# Reshaping a minibinder against a bacterial ABM domain-containing protein

The target was a bacterial ABM domain-containing protein, or possibly one domain of it: MAMSIRKNPIVCLLLSLGRLFVGRLNFSKEYVGTTIKMENGEAYQIFRYIKSTSQNSAEQDSVLIVRFKFAKLSYRVNKFVSQFPMLLITGFPGFQAKMYAVNPHNGYWLGLYQWESKQALEDYKQSFVLQVMNRRAIKRSVTYREFECRLLTDYIEEHKISCTQAPRNEVSSLA

The starting design was a 65-residue minibinder: DEEFIAIFIFFLALISAGEKNDEELFEKAMEKMKKFYKKNPEALPGFDFDEDYEEIKEGFFDIFF

Computed backbone of the complex, before any changes:
């Protein structure tokens, strides 16, 4: 299945990414610093947002949310080194946007993705890149949520909380 | 975006060095990365590249090797 001139999929993705990101991928400060409240009551603060300039309508777009906790290394090191897999993710077919968020109280992270289609989202879930990220997480910590026909920014707007409101005491659901 | 391009260049250098098992080239790429962030402290405020050097190296190898 895989015997082609591309023996290293990471190298091939990097070459693709180099051509794609010239002028088309941007770090955005929109929503950075925003706190969102998840359905389990946990609050996460967005610290990084990367988007493609070729956004599409919500009719085919899909949202993937990955919740996980890193098994090792400090938060600041994990925040720094996460930039390297980001280069692979932003070059993956169908990528439209990703936000990174963290719950500073329990150390859990969210990866919140926008994909151009359900198929693109499914291809990413089977990718080497996601497997690498899963390998670095505490295995029982990883959960996924998916929404079809939805924009990531609509999800964020629905779940963001005001800075002027005191956080309510939240009870974690056991899954 | 200047930081995005810099991270991409550093990534290629680190990957190439790791695939060649060339420790000197890896250290040189890490040193260039350190110099970039010293000139751009707004990108990683309060980050101490020297203090975290070994964890950064470990993290990079855990991800890609």

All structures and binding effects here are computed estimates, and confirming them would take experiments.

The binder's three helices lay against a largely helical, hydrophobic surface. Helix 1 set F4, I7, F8 and F11 against target residues including L17, F27, F84 and L87. Helix 2 and the following loop gathered around the target's F80. Helix 3 reached the target's V77, F84 and V132, while its acidic residues met the target's K72, S74 and R76.

Each new design was made from the best one so far, the template, and compared with it.

## Design 1: F8→W, F49→W, I63→D

In the binder, F8 touched the target's L14, L17 and L87, F49 its F80, and I63 its P85 and V132. Carrying these changes, the modelled complex appeared far less stable than the template's.

Both tryptophans kept hydrophobic contacts, while D63 left its nonpolar partners for a salt bridge with the target's R136. That may have been a poor exchange, though the added tryptophan bulk could also have hurt.

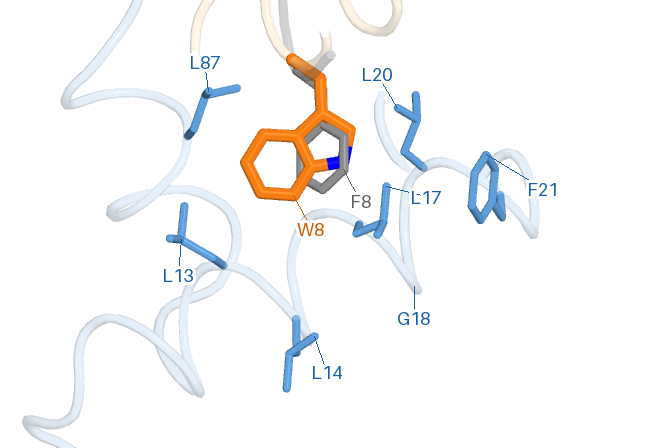
F8→W near the target's L13, L17, L20 and L87, with the old side chain gray, the new one orange and target residues blue. Here and below, any dashes link polar atoms that lie close in one sampled model; the text goes by what most predictions agree on, which may be fewer bonds.

## Design 2: F4→Y, L44→N

F4 in helix 1 rested against the target's F27 and L87, and L44 in the loop against its F80. With these changes, binding dropped, per the model.

Y4 hydrogen-bonded to the target's T90, but N44 lost contact and the binder shifted, breaking E58's salt bridge with the target's K72. The new hydrogen bond apparently could not offset those losses.

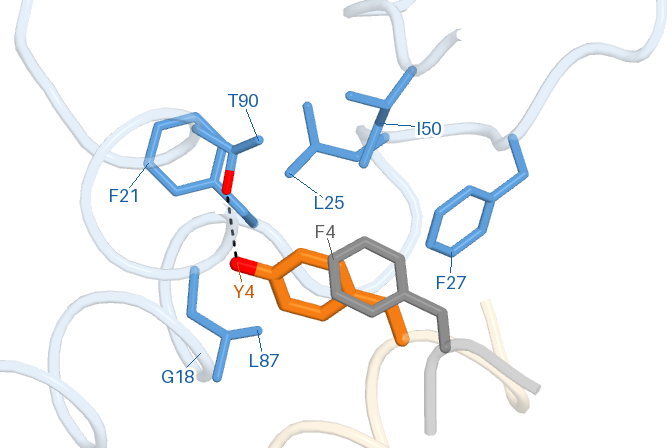
F4→Y with the target's L25, F27, I50, L87 and T90.

## Design 3: F11→Y, E19→K, E55→A

F11 touched the target's F84, L87 and L88, and E19 had no lasting partner. E55 in helix 3 hydrogen-bonded to the backbone and side chain of the target's S74. The predicted effect of the changes was weaker binding.

Y11 gained a hydrogen bond to the target's F84 backbone, and K19 grazed its I10. Alanine's side chain cannot hydrogen-bond, so losing the grip on S74 was a plausible cost.

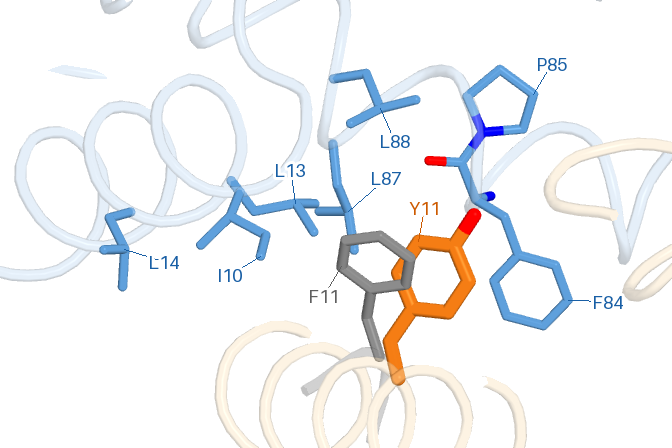
F11→Y beside the target's L13, F84, L87 and L88.

## Design 4: F8→Y, F47→L

F8 lay against the target's L14, L17 and L87, and the loop's F47 against its R76 and F80. With this pair, the predicted complex appeared more stable, and the design became the template.

Y8 spread across the target's L13, L17, L20 and L87, hydrogen-bonding to S16 and the nearby backbone. L47 kept its predecessor's partners. Tyrosine probably suited a greasy patch with a polar edge, although neither change was tried alone.

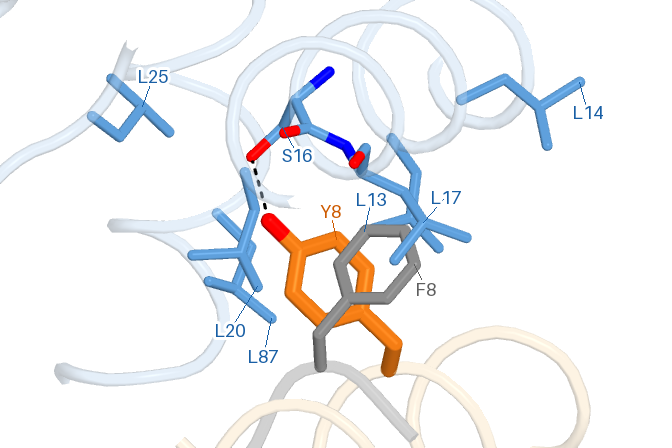
F8→Y among the target's L13, S16, L17, L20 and L87.

## Design 5: L44→I, F60→D

L44 touched the target's F80, while F60 in helix 3 covered its F80, V81 and F84. Predicted binding fell sharply with these changes, so the template remained Design 4.

I44 kept F80 and added the target's R76 and K79, but D60 made no lasting contact. Replacing a ring with a charge beside this hydrophobic patch was the likelier problem.

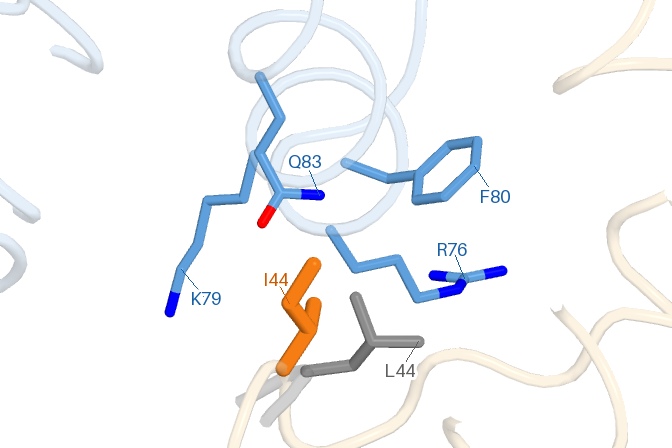
L44→I near the target's R76, K79 and F80, with the old binder overlaid on the new pose.

## Design 6: D52→H, D62→G, I63→A

In helix 3, D52 and D62 formed salt bridges with the target's R76 and K72, respectively, and I63 touched its P85, V132 and R136. The computed effect was much weaker binding.

Both bridges disappeared, and A63 only brushed the target's V132. Losing charge pairing and nonpolar contact together probably loosened the helix's hold.

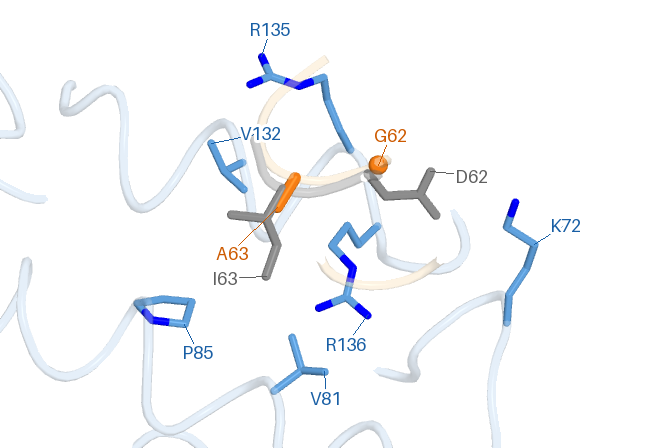
I63→A and D62→G with the target's K72, P85, V132, R135 and R136.

## Design 7: E3→F, F10→V, E55→Q

E3 skimmed the target's Q83, F10 touched its F84, and E55 hydrogen-bonded to its S74. Carrying the changes, the modelled complex appeared about as stable as the template's, which was retained.

F3 and V10 had no regular target partners, suggesting peripheral positions. Q55 still bonded to the S74 backbone, so hydrogen bonding may have mattered more there than charge.

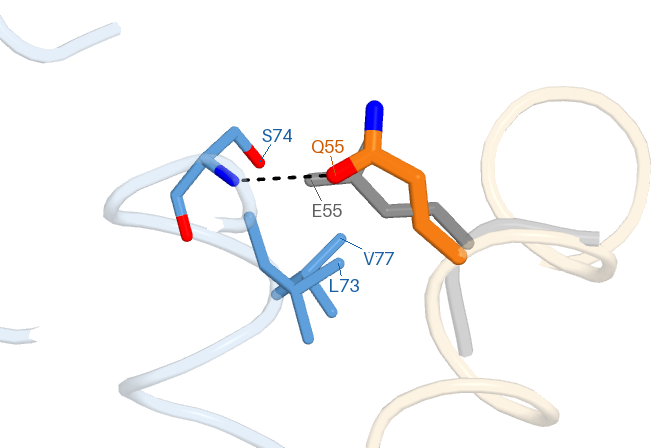
E55→Q beside the target's L73, S74 and V77.

## Design 8: L44→P, E58→R

L44 leaned on the target's F80, and E58 lay along its L73 and formed a salt bridge with its K72. When these changes were modelled, binding dropped.

P44 lost contact, and R58 merely grazed L73. Arginine put a positive charge near the target's lysine, and proline may have distorted the loop.

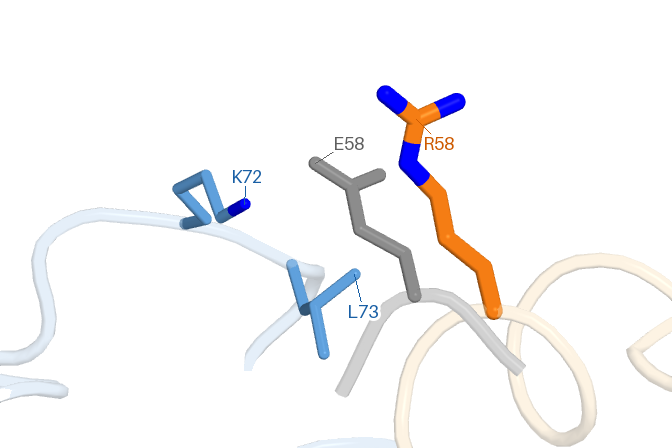
E58→R next to the target's K72 and L73.

## Design 9: E19→Q, E23→K

E19 in helix 1 brushed the target's I10, and E23 in helix 2 had no lasting target contact. The predicted effect was neither stronger nor weaker binding, and the template stayed.

Q19 still brushed I10, and K23 found no partner. These positions were probably too far from the interface's center for charge to matter much.

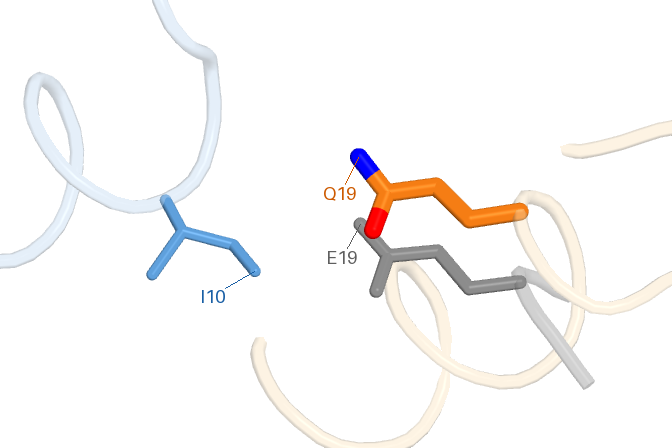
E19→Q near the target's I10.

## Design 10: F10→L, F11→L

F10 touched the target's F84, and F11 its L13, F84, L87 and L88. With leucine at both positions, the computed complex appeared less stable.

L10 lost contact, and L11 kept only F84 and L87. The binder's I7 and M33 also let go of F84, so the cost may have come from rearrangement around that target ring.

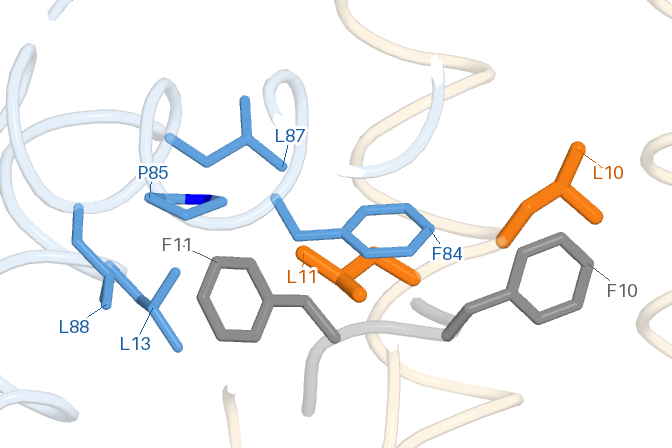
F11→L and F10→L with the target's L13, F84, L87 and L88.

## Design 11: E58→P, F60→Q

E58 paired with the target's K72, and F60 covered its F80, V81 and F84. These changes made binding drop steeply, per the model.

The binder could not be placed reliably, leaving the new contacts unknown. Proline tends to disrupt helices, and glutamine offered a polar amide to a nonpolar patch, so either could have been responsible.

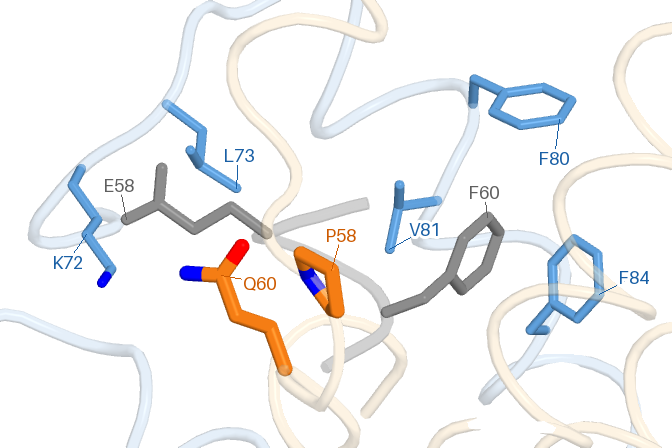
F60→Q and E58→P overlaid on the template's pose, with the target's K72, F80, V81 and F84.

## Design 12: L47→Y, E55→P, E58→S

L47 touched the target's R76 and F80, while E55 and E58 held its S74 and K72. The modelled effect was far weaker binding.

No dependable pose emerged. The changes put a proline inside helix 3 and removed both acids facing the target's loop, which probably undermined that attachment. Tyrosine's share was unclear.

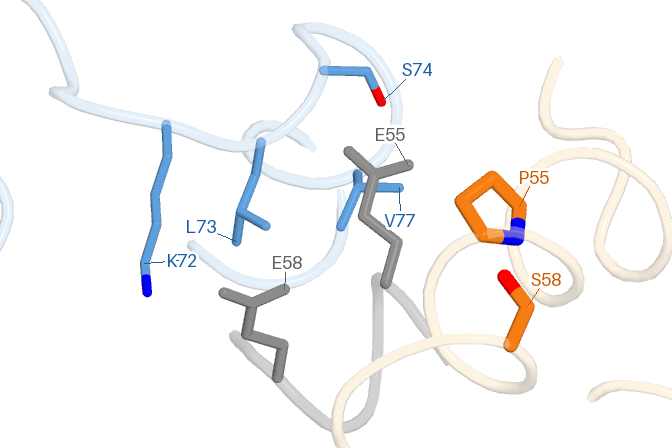
E55→P and E58→S overlaid on the template's pose, beside the target's K72, L73, S74 and V77.

## Design 13: F11→Q, I56→M

F11 contacted the target's L13, F84, L87 and L88, and I56 in helix 3 its V77 and F80. Carrying these changes, the predicted complex appeared much less stable.

Q11 stayed against F84 and L87, where burying an amide may have been costly. M56 kept isoleucine's partners, so the contacts did not fully explain so large a decline.

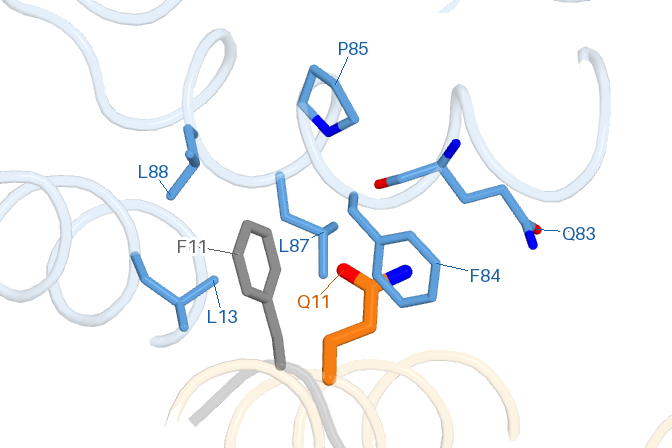
F11→Q among the target's L13, F84, L87 and L88.

## Design 14: L47→Q, E58→M

L47 rested on the target's R76 and F80, and E58 was salt-bridged to its K72. With the changes in place, modelled binding dropped.

Q47 hydrogen-bonded to the R76 backbone but left F80, and M58 only skimmed the target's L73. As in Design 8, losing the K72 pairing alongside an F80 contact was a plausible cause.

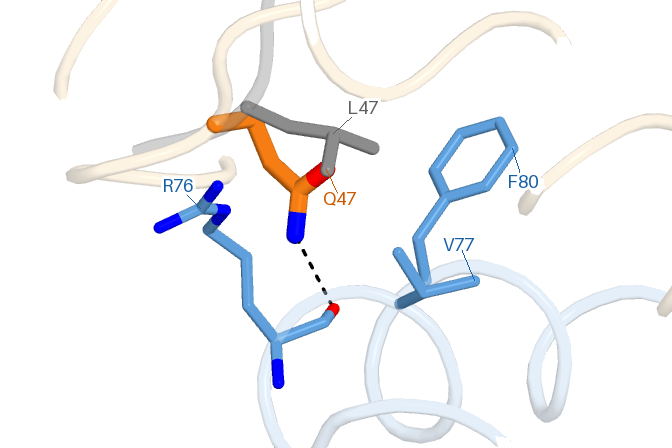
L47→Q near the target's R76, V77 and F80.

## Design 15: I7→T, M33→Q, L44→I

I7 touched the target's F84 and L87, M33 in helix 2 its F80 and F84, and L44 its F80. The expected effect on binding was roughly neutral, leaving the template in place.

T7 hydrogen-bonded to the target's Q83, Q33 kept F80, and I44 added R76 and K79, while the binder's Y8 lost its bonds to the target's S16. Gains and losses may have cancelled. The tolerance of I44 here further implicated D60 in Design 5.

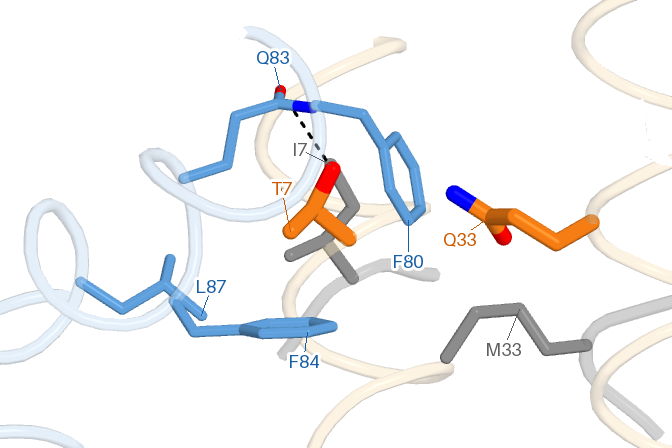
I7→T and M33→Q with the target's F80, Q83, F84 and L87.

## Design 16: F11→T, F60→L, I63→V

F11 touched the target's L13, F84, L87 and L88, F60 its F80, V81 and F84, and I63 its P85, V132 and R136. With all three changes, the modelled complex appeared far more stable, and this design became the template.

T11 touched only L13, L60 kept V81 and F84, and V63 kept V132 and R136. The binder's F64 regained the target's F84. Smaller side chains may have relieved crowding while keeping positions 60 and 63 nonpolar, but the contacts alone did not explain the gain or single out one change.

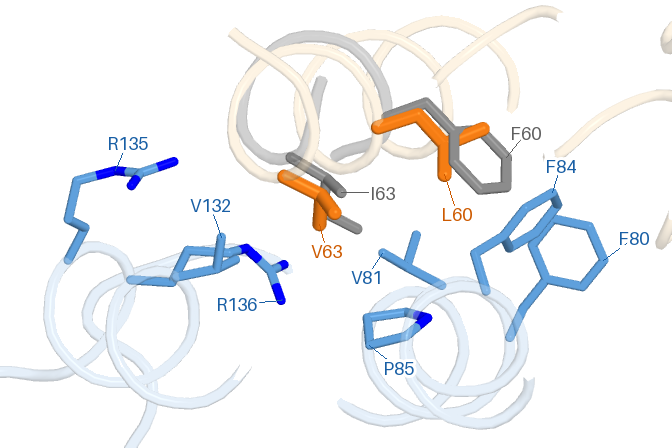
I63→V and F60→L beside the target's V81, F84, V132 and R136.

## Design 17: Y8→T, E19→F, I56→E

Y8 lay along the target's L13, L17, L20 and L87 and bonded to its S16. E19 grazed the target's P9 and I10, and I56 touched its V77 and F80. Predicted binding fell sharply with these changes.

The binder's placement became uncertain. Threonine was probably too short to span tyrosine's patch, and glutamate brought charge to a hydrophobic contact.

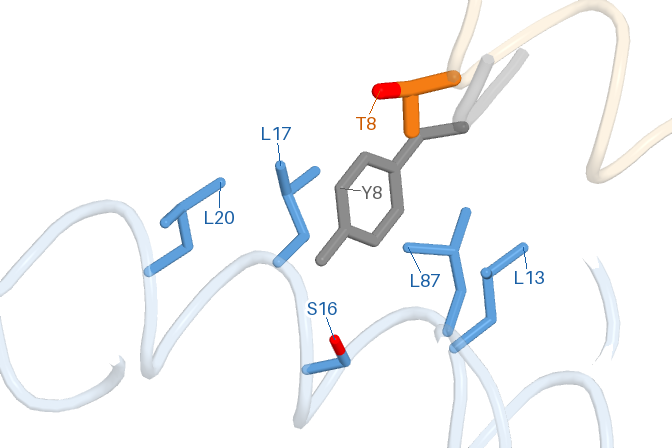
Y8→T overlaid on the template's pose, with the target's L13, S16, L17, L20 and L87.

## The resulting design

Design 16 was the best overall, carrying F8→Y, F11→T, F47→L, F60→L and I63→V. It was predicted to bind far better than the start, with a confidently modelled interface.

Its sequence was: DEEFIAIYIFTLALISAGEKNDEELFEKAMEKMKKFYKKNPEALPGLDFDEDYEEIKEGLFDVFF

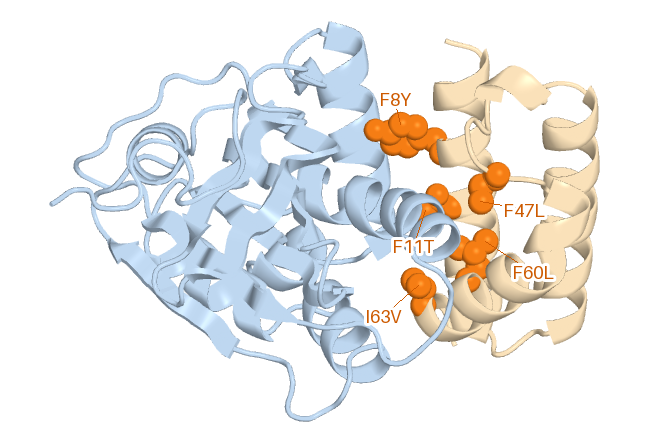
The whole final complex, with the target pale blue, the binder pale orange and side chains that differ from the start as orange spheres.

## What this target wants

The predictions favored nonpolar coverage of the target's V77, F80, V81 and F84, supplied by binder positions including 44, 47, 56 and 60. Leucine served at 47 and 60, and valine at 63 against the target's V132. In helix 1, they favored tyrosine at 8, spanning the target's leucines and bonding to its S16. Threonine at 11 belonged to the best combination, though tyrosine, leucine and glutamine there all appeared in designs predicted to bind less well.

On the polar rim, they favored keeping binder acids at 52, 58 and 62 opposite the target's R76 and K72, and a hydrogen-bonding side chain at 55 for its S74. They disfavored designs with proline in helix 3, polar or charged residues at 56 or 60, or alanine or aspartate at 63. Because changes always came in groups, these preferences remain inferences about individual positions.